The target is a HEPN domain-containing protein from Cytophagales: METLQINTTFDKGEEFLAVAHHALNYADQEDTAYMVCTNAKSALSNYLISFLDHYGERVYSEDPEVLLNQCRELSGNYFDLHIHELKRWQNGEIDASINLGKQVVFMAEFARELMVCELI

The starting antibody Fv, numbered sequentially along each chain: VH: EVQLVESGGGLVQPGGSLRLSCAASGFDIDYYNMHWVRQAPGKGLEWVASINLEVDSTYYADSVKGRFTISADTSKNTAYLQMNSLRAEDTAVYYCARVSLELGRAFGYWGQGTLVTVSS VL: DIQMTQSPSSLSASVGDRVTITCRASQSILSFLAWYQQKPGKAPKLLIYSASRLESGVPSRFSGSRSGTDFTLTISSLQPEDFATYYCQQTLLYPFTFGQGTKVEIK

Here is the predicted structure of the unmutated complex.
Amino acid sequence: METLQINTTFDKGEEFLAVAHHALNYADQEDTAYMVCTNAKSALSNYLISFLDHYGERVYSEDPEVLLNQCRELSGNYFDLHIHELKRWQNGEIDASINLGKQVVFMAEFARELMVCELI
Amino acid sequence: EVQLVESGGGLVQPGGSLRLSCAASGFDIDYYNMHWVRQAPGKGLEWVASINLEVDSTYYADSVKGRFTISADTSKNTAYLQMNSLRAEDTAVYYCARVSLELGRAFGYWGQGTLVTVSS
Amino acid sequence: DIQMTQSPSSLSASVGDRVTITCRASQSILSFLAWYQQKPGKAPKLLIYSASRLESGVPSRFSGSRSGTDFTLTISSLQPEDFATYYCQQTLLYPFTFGQGTKVEIK
């Protein structure tokens, strides 16, 4: 029968999250903060895309805000998350920080856990 | 430093009304879910209400739905609990709480509580 | 609504004992389970989040684990300051229900 298909979206999420976790281990430097935020954002986007694809939804963007809004329309109670600080960083209003990085890692991990479980 | 300070508790007759305030400092309530949790004398903790100001969502326990209204005034960085049609079983210490960023939606910060006594 | 059944309702133990408190969810809550400690006259204090992750500043003698819908808080070596009531809470779906609590008394 069909061989196991490699899921590039979920697998990309795993790769980006691993990089973000690794960067968190290495210091409070600005370069480290940027690496955590960038990789955690990419992980979050890939997990949200994977979630939407699982439910047969069209994906229009890789922007976490757009993706999260689509996920909220499906399961608002589960995706009760705050992205204001992530948006401000993306818009250049604030600099990357380890605290922002940790927030985005949490959101990525949350989306990941929902994806690997059959609850939704 | 994150601080939450509740006020507005007191003695009230059944059928009466009371408004509790939760003054927040050290963070912007626009960016975090705010919660009310109560504890009747000698009893356990009961979640009462939550608000997410990013998407203007409110949530209520069945025991208070239709009688209590959670709200916020962002210019004062303060959350409120309007309690109407009070009953003896609403007698409790009322805590406000804030979720922690990376803590799985757990309540990382709590106020000191304010006592509401509903008695003739 | 998700029911959280906590046991035991109370226990007595000696300083140095290993203490285990359990909480069972009426349906799957994934890992979205918190443990709180509350001392008389005080607000609850977060100990454990996401079933097994230790909050900053909480002593390492506290740990949490999950097996399906069964959750465990363990105090590896009970200290005098651990006399308190402990609550679990699920944080997956509103209403964010708490367990009934477990009172830990020092012998």

All structures and binding outcomes here are predictions from a modelled interface, not measurements.

## Heavy-chain E54T

Heavy-chain Glu54, in CDR-H2, lies against target His82, Ile83 and His84, hydrogen-bonding to His82 and the Ile83 backbone. Our model estimates that E54T greatly diminishes binding, so the starting design remains the incumbent, the best so far. No reliable pose emerges; threonine is probably too short to replace the carboxylate's hydrogen bonds.

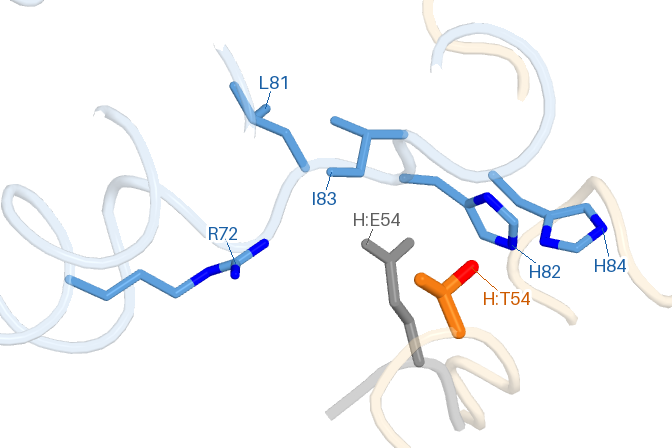
Heavy-chain E54T near target His82, Ile83 and His84, with the old side chain gray, the new one orange and target residues blue. Throughout, dashed lines are the polar contacts of just the one model drawn; the description keeps to bonds found in a majority of the models.

## Heavy-chain Y31H/E54K

Heavy-chain Tyr31, in CDR-H1, bonds through its backbone to target His82 and rests on His84 and Glu85, while Glu54 holds the same stretch. With Y31H/E54K, much of the predicted affinity is lost. The pose is uncertain. I suspect the charge reversal at 54, though the swaps cannot be separated.

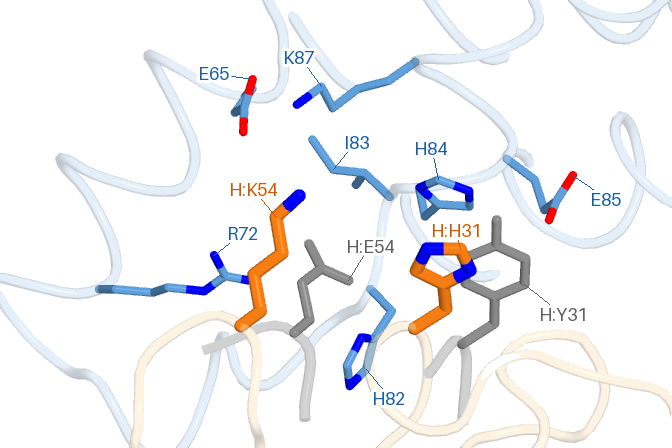
Heavy-chain Y31H/E54K near target His82, His84 and Glu85.

## Heavy-chain E102D with light-chain L30Y

Heavy-chain Glu102, in CDR-H3, touches target Lys102; light-chain Leu30, in CDR-L1, meets target Glu113, Cys117 and Leu119. The E102D/L30Y variant is predicted to bind less strongly. Without a dependable pose, either the shorter acid or the bulkier ring could be responsible.

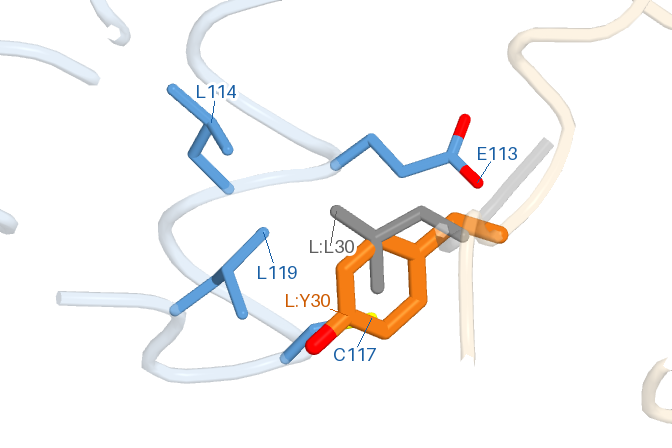
Light-chain L30Y near target Glu113, Cys117 and Leu119.

## Light-chain F32G/L92P

Light-chain Phe32, in CDR-L1, leans on target Phe110, and Leu92, in CDR-L3, on target Tyr78. In this binder, F32G/L92P sharply reduces predicted binding. The model cannot place it convincingly. Glycine removes a ring and proline constrains the backbone, so either could undo the hydrophobic packing.

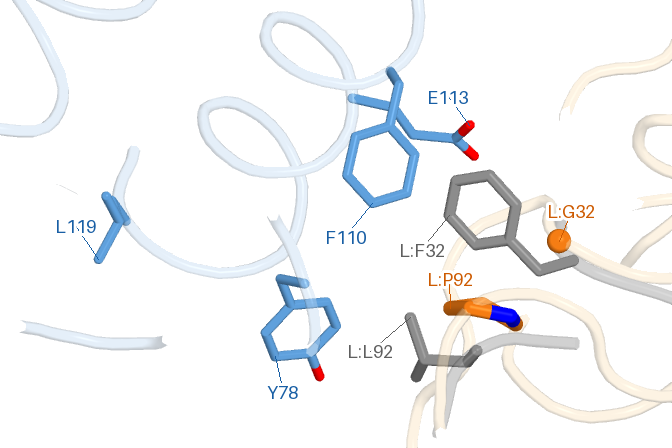
Light-chain F32G/L92P near target Tyr78 and Phe110.

## Heavy-chain E102G with light-chain F32T

These swaps replace heavy-chain Glu102, against target Lys102, and light-chain Phe32, against target Phe110. The model says E102G/F32T severely weakens the interface, leaving no trustworthy pose. Both variants lacking Phe32 fare badly, suggesting its ring matters, but each carries a second swap.

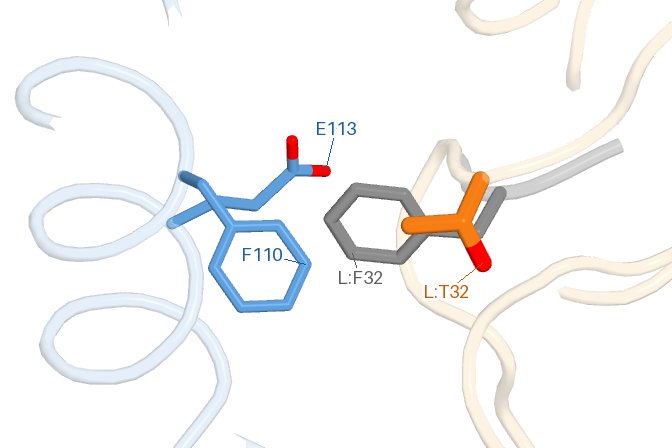
Light-chain F32T near target Phe110 and Glu113.

## Heavy-chain Y31N

Heavy-chain Tyr31 offers its backbone to target His82 and packs against His84 and Glu85. In our computational screen, Y31N is predicted to leave binding about unchanged, and is not kept. Asparagine preserves those contacts and adds a hydrogen bond to Glu85. The ring seems dispensable, perhaps because the His82 bond needs only backbone.

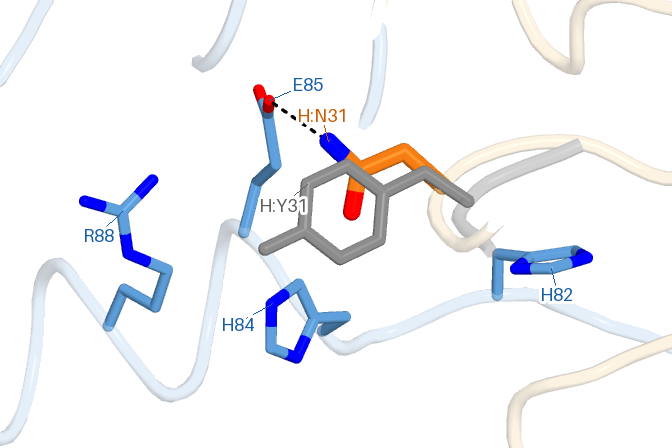
Heavy-chain Y31N near target His82, His84 and Glu85.

## Heavy-chain E54I

Isoleucine replaces heavy-chain Glu54, the hydrogen-bonding partner of target His82 and the Ile83 backbone. Our model estimates that E54I greatly diminishes binding. No credible pose results, presumably because a hydrocarbon side chain can make neither bond.

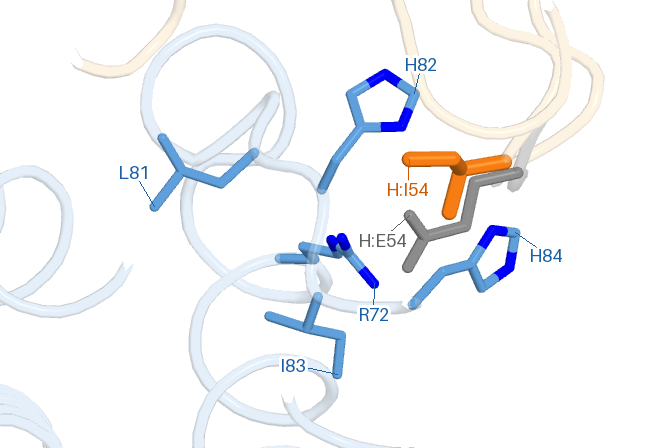
Heavy-chain E54I, laid onto the earlier design's pose, near target His82, Ile83 and His84.

## Heavy-chain R105E

Heavy-chain Arg105, in CDR-H3, hydrogen-bonds to the backbone of target Tyr78 and lies against Phe110. As a result of R105E, predicted affinity drops steeply. The pose is unresolved, but glutamate lacks arginine's hydrogen-bond donors and would bring negative charge near target Asp80.

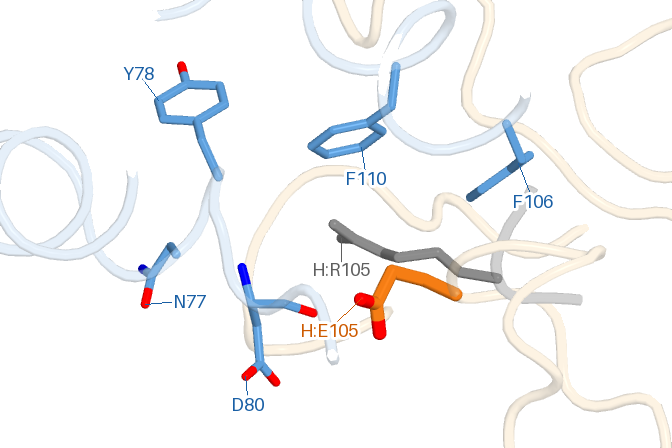
Heavy-chain R105E near target Tyr78, Asp80 and Phe110.

## Heavy-chain V99D

Heavy-chain Val99, in CDR-H3, makes no consistent contact with the target. The V99D variant is predicted to bind more strongly and becomes the incumbent. Aspartate makes no consistent contact either. However, heavy-chain Leu101 now packs against target His82 and Phe106, and heavy-chain Asn52 against target Asp80, while Arg105 leaves Phe110. I infer an indirect effect on how the loop sits.

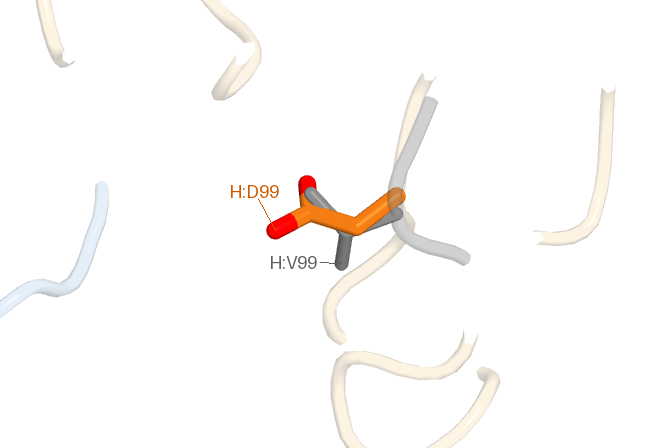
Heavy-chain V99D, with no target residue close enough to draw.

## Light-chain L93W

Light-chain Leu93, in CDR-L3, rests on target Asn77 and Tyr78. In this binder, L93W does not appreciably alter predicted binding, so the incumbent stands. Tryptophan also reaches target Asp80, and heavy-chain Glu102 meets target Gln103. Meanwhile heavy-chain Tyr31 loses a hydrogen bond to target His84, and light-chain Leu30 leaves target Leu119. The gains and losses may cancel.

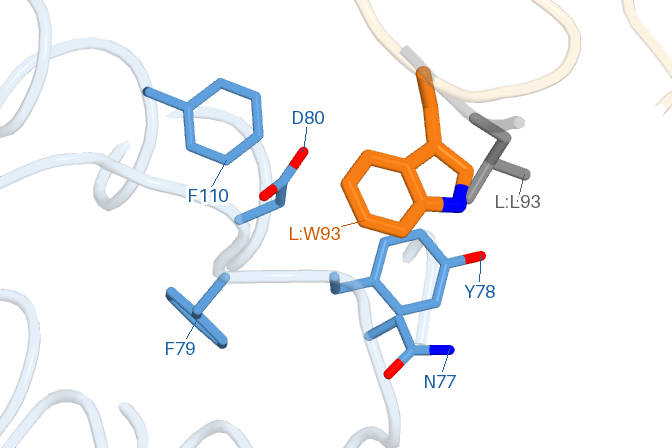
Light-chain L93W near target Asn77, Tyr78 and Asp80.

## Heavy-chain E54N with light-chain L92P

Heavy-chain Glu54 bonds to target His82 and the Ile83 backbone, while light-chain Leu92 touches target Tyr78. The model says E54N/L92P badly weakens the interface and finds no secure pose. Losing glutamate's reach and charge might suffice, given the single swaps at 54, but proline could contribute.

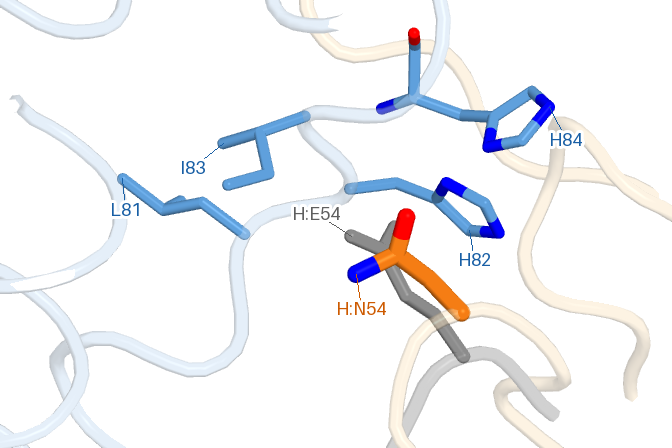
Heavy-chain E54N near target His82, Ile83 and His84.

## Heavy-chain G104K with light-chain L92F

Heavy-chain Gly104, in CDR-H3, only grazes target Phe106; light-chain Leu92 sits against target Tyr78. Our screen predicts that G104K/L92F weakens binding substantially. The pose is doubtful. Both swaps add bulk, so crowding is plausible at either site.

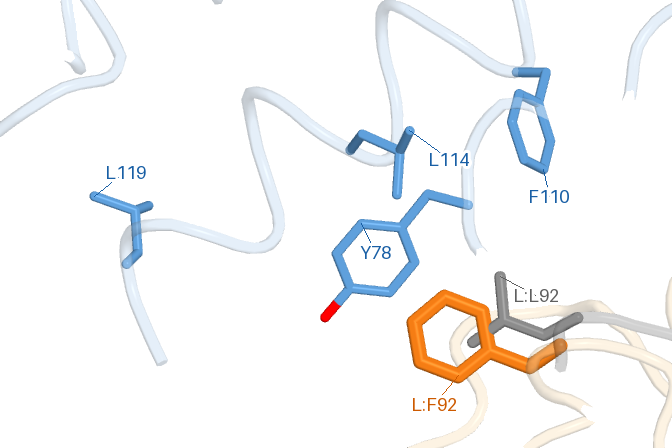
Light-chain L92F near target Tyr78 and Phe110.

## Light-chain L93S

Serine replaces light-chain Leu93 against target Asn77 and Tyr78. Our model estimates that L93S boosts binding, and it joins V99D in the incumbent. Serine keeps both contacts. In the heavy chain, Ser57 gains a hydrogen bond to target Asp80, Asn33 trades its bond to target His82 for one to Asp80's backbone, and Glu54 packs against target Ile83, while Tyr31 loses its His84 bond. Serine may let the Fv settle differently, though tolerance of tryptophan argues against simple crowding.

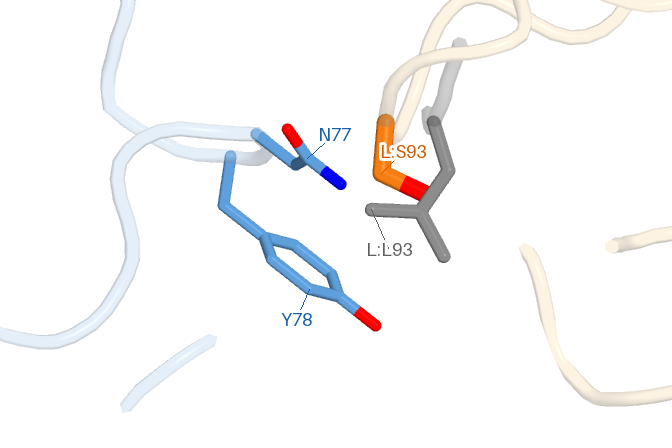
Light-chain L93S near target Asn77 and Tyr78.

## Heavy-chain R105A

Heavy-chain Arg105 now bonds to the target Tyr78 backbone and packs against Leu81, Phe106 and Phe110. With R105A, a large share of predicted affinity is lost. Alanine touches only target Phe79 and Phe106, with no hydrogen bond. Since a neutral replacement also suffers, repulsion is probably not the whole story for R105E; arginine's reach and donors appear to matter.

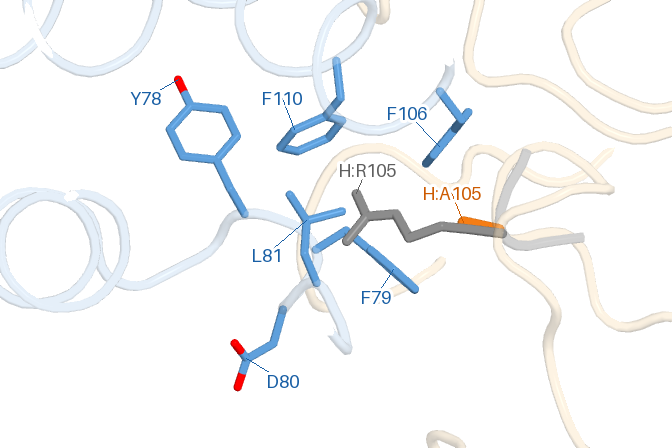
Heavy-chain R105A near target Tyr78, Phe79, Phe106 and Phe110.

## Light-chain S93Y

Light-chain Ser93 contacts target Asn77 and Tyr78. The S93Y variant is expected to bind less strongly, so serine stays. Tyrosine leaves both residues for target Leu119. Heavy-chain Asn33 switches back from Asp80's backbone to His82, and Glu54 loses its Ile83 packing and a bond to the His84 backbone. Leucine, tryptophan and serine all stay on Asn77 and Tyr78, so leaving that loop may be the cost.

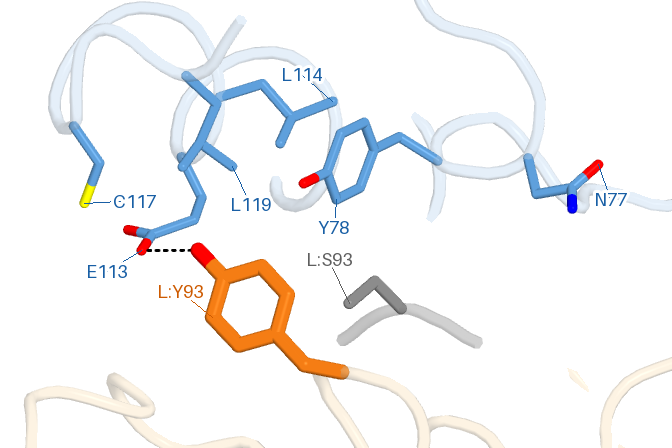
Light-chain S93Y near target Asn77, Tyr78 and Leu119.

## Heavy-chain N33T with light-chain L30S

Heavy-chain Asn33, in CDR-H1, hydrogen-bonds to the side chain and backbone of target Asp80; light-chain Leu30 touches target Glu113. In this binder, N33T/L30S boosts predicted binding and becomes the incumbent. Thr33 bonds to target His82 through both side chain and backbone, and Ser30 adds a hydrogen bond to Glu113. Heavy-chain Arg105 gives up target Tyr78, Leu81 and Phe110 but forms a salt bridge with Asp80. Threonine may free Asp80 for arginine, and a hydroxyl suits Glu113, but neither swap can be credited alone.

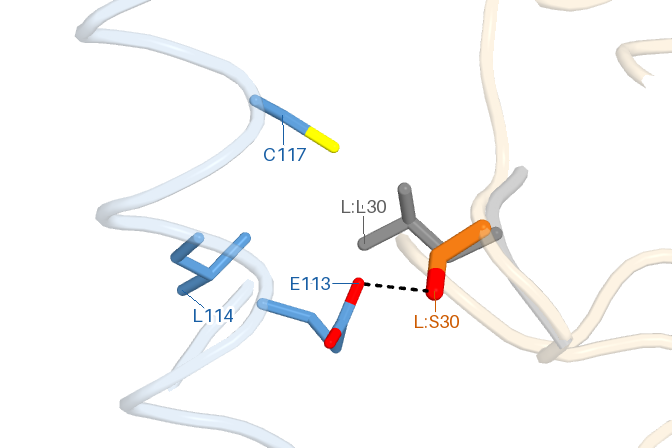
Light-chain L30S near target Glu113, Leu114 and Cys117.

## What the target wants

The best design carries heavy-chain N33T/V99D and light-chain L30S/L93S: VH: EVQLVESGGGLVQPGGSLRLSCAASGFDIDYYTMHWVRQAPGKGLEWVASINLEVDSTYYADSVKGRFTISADTSKNTAYLQMNSLRAEDTAVYYCARDSLELGRAFGYWGQGTLVTVSS VL: DIQMTQSPSSLSASVGDRVTITCRASQSISSFLAWYQQKPGKAPKLLIYSASRLESGVPSRFSGSRSGTDFTLTISSLQPEDFATYYCQQTLSYPFTFGQGTKVEIK

It has a confidently modelled interface and is predicted to bind far better than the start.

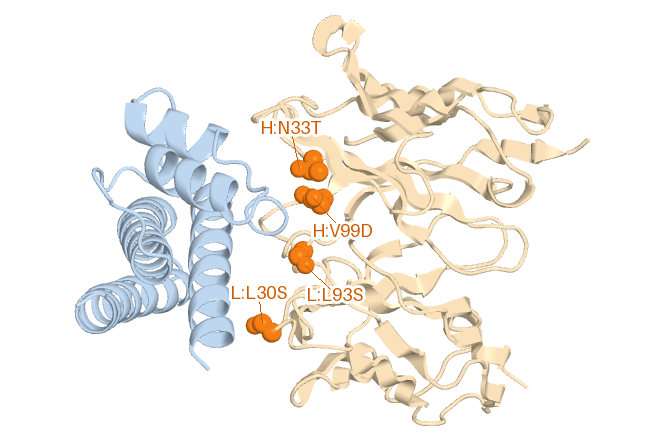
The final complex, with the target pale blue, the binder pale orange and side chains that differ from the start as orange spheres.

The predictions favor polar partners for the target loop around Asp80 and His82. In the heavy chain, the clearest preferences are glutamate at 54, bonding to His82 and the neighboring backbone, and arginine at 105, paired with Asp80. Heavy-chain Thr33, Asn52 and Ser57 and light-chain Tyr94 extend this network. Heavy-chain position 31 accepts asparagine, while aspartate at 99 seems to help indirectly.

Target Tyr78, Phe106 and Phe110 are met by hydrophobic side chains: heavy-chain Leu101 and light-chain Phe32 and Leu92, though none was varied alone. In the light chain, Arg53 pairs with target Glu109, serine is favored at 93, and serine at 30, tested only alongside N33T, complements target Glu113.

The predictions argue against replacing heavy-chain Glu54 or Arg105, and against tyrosine at light-chain 93. With less certainty, they also discourage shrinking light-chain Phe32, changing light-chain Leu92 or enlarging heavy-chain Gly104.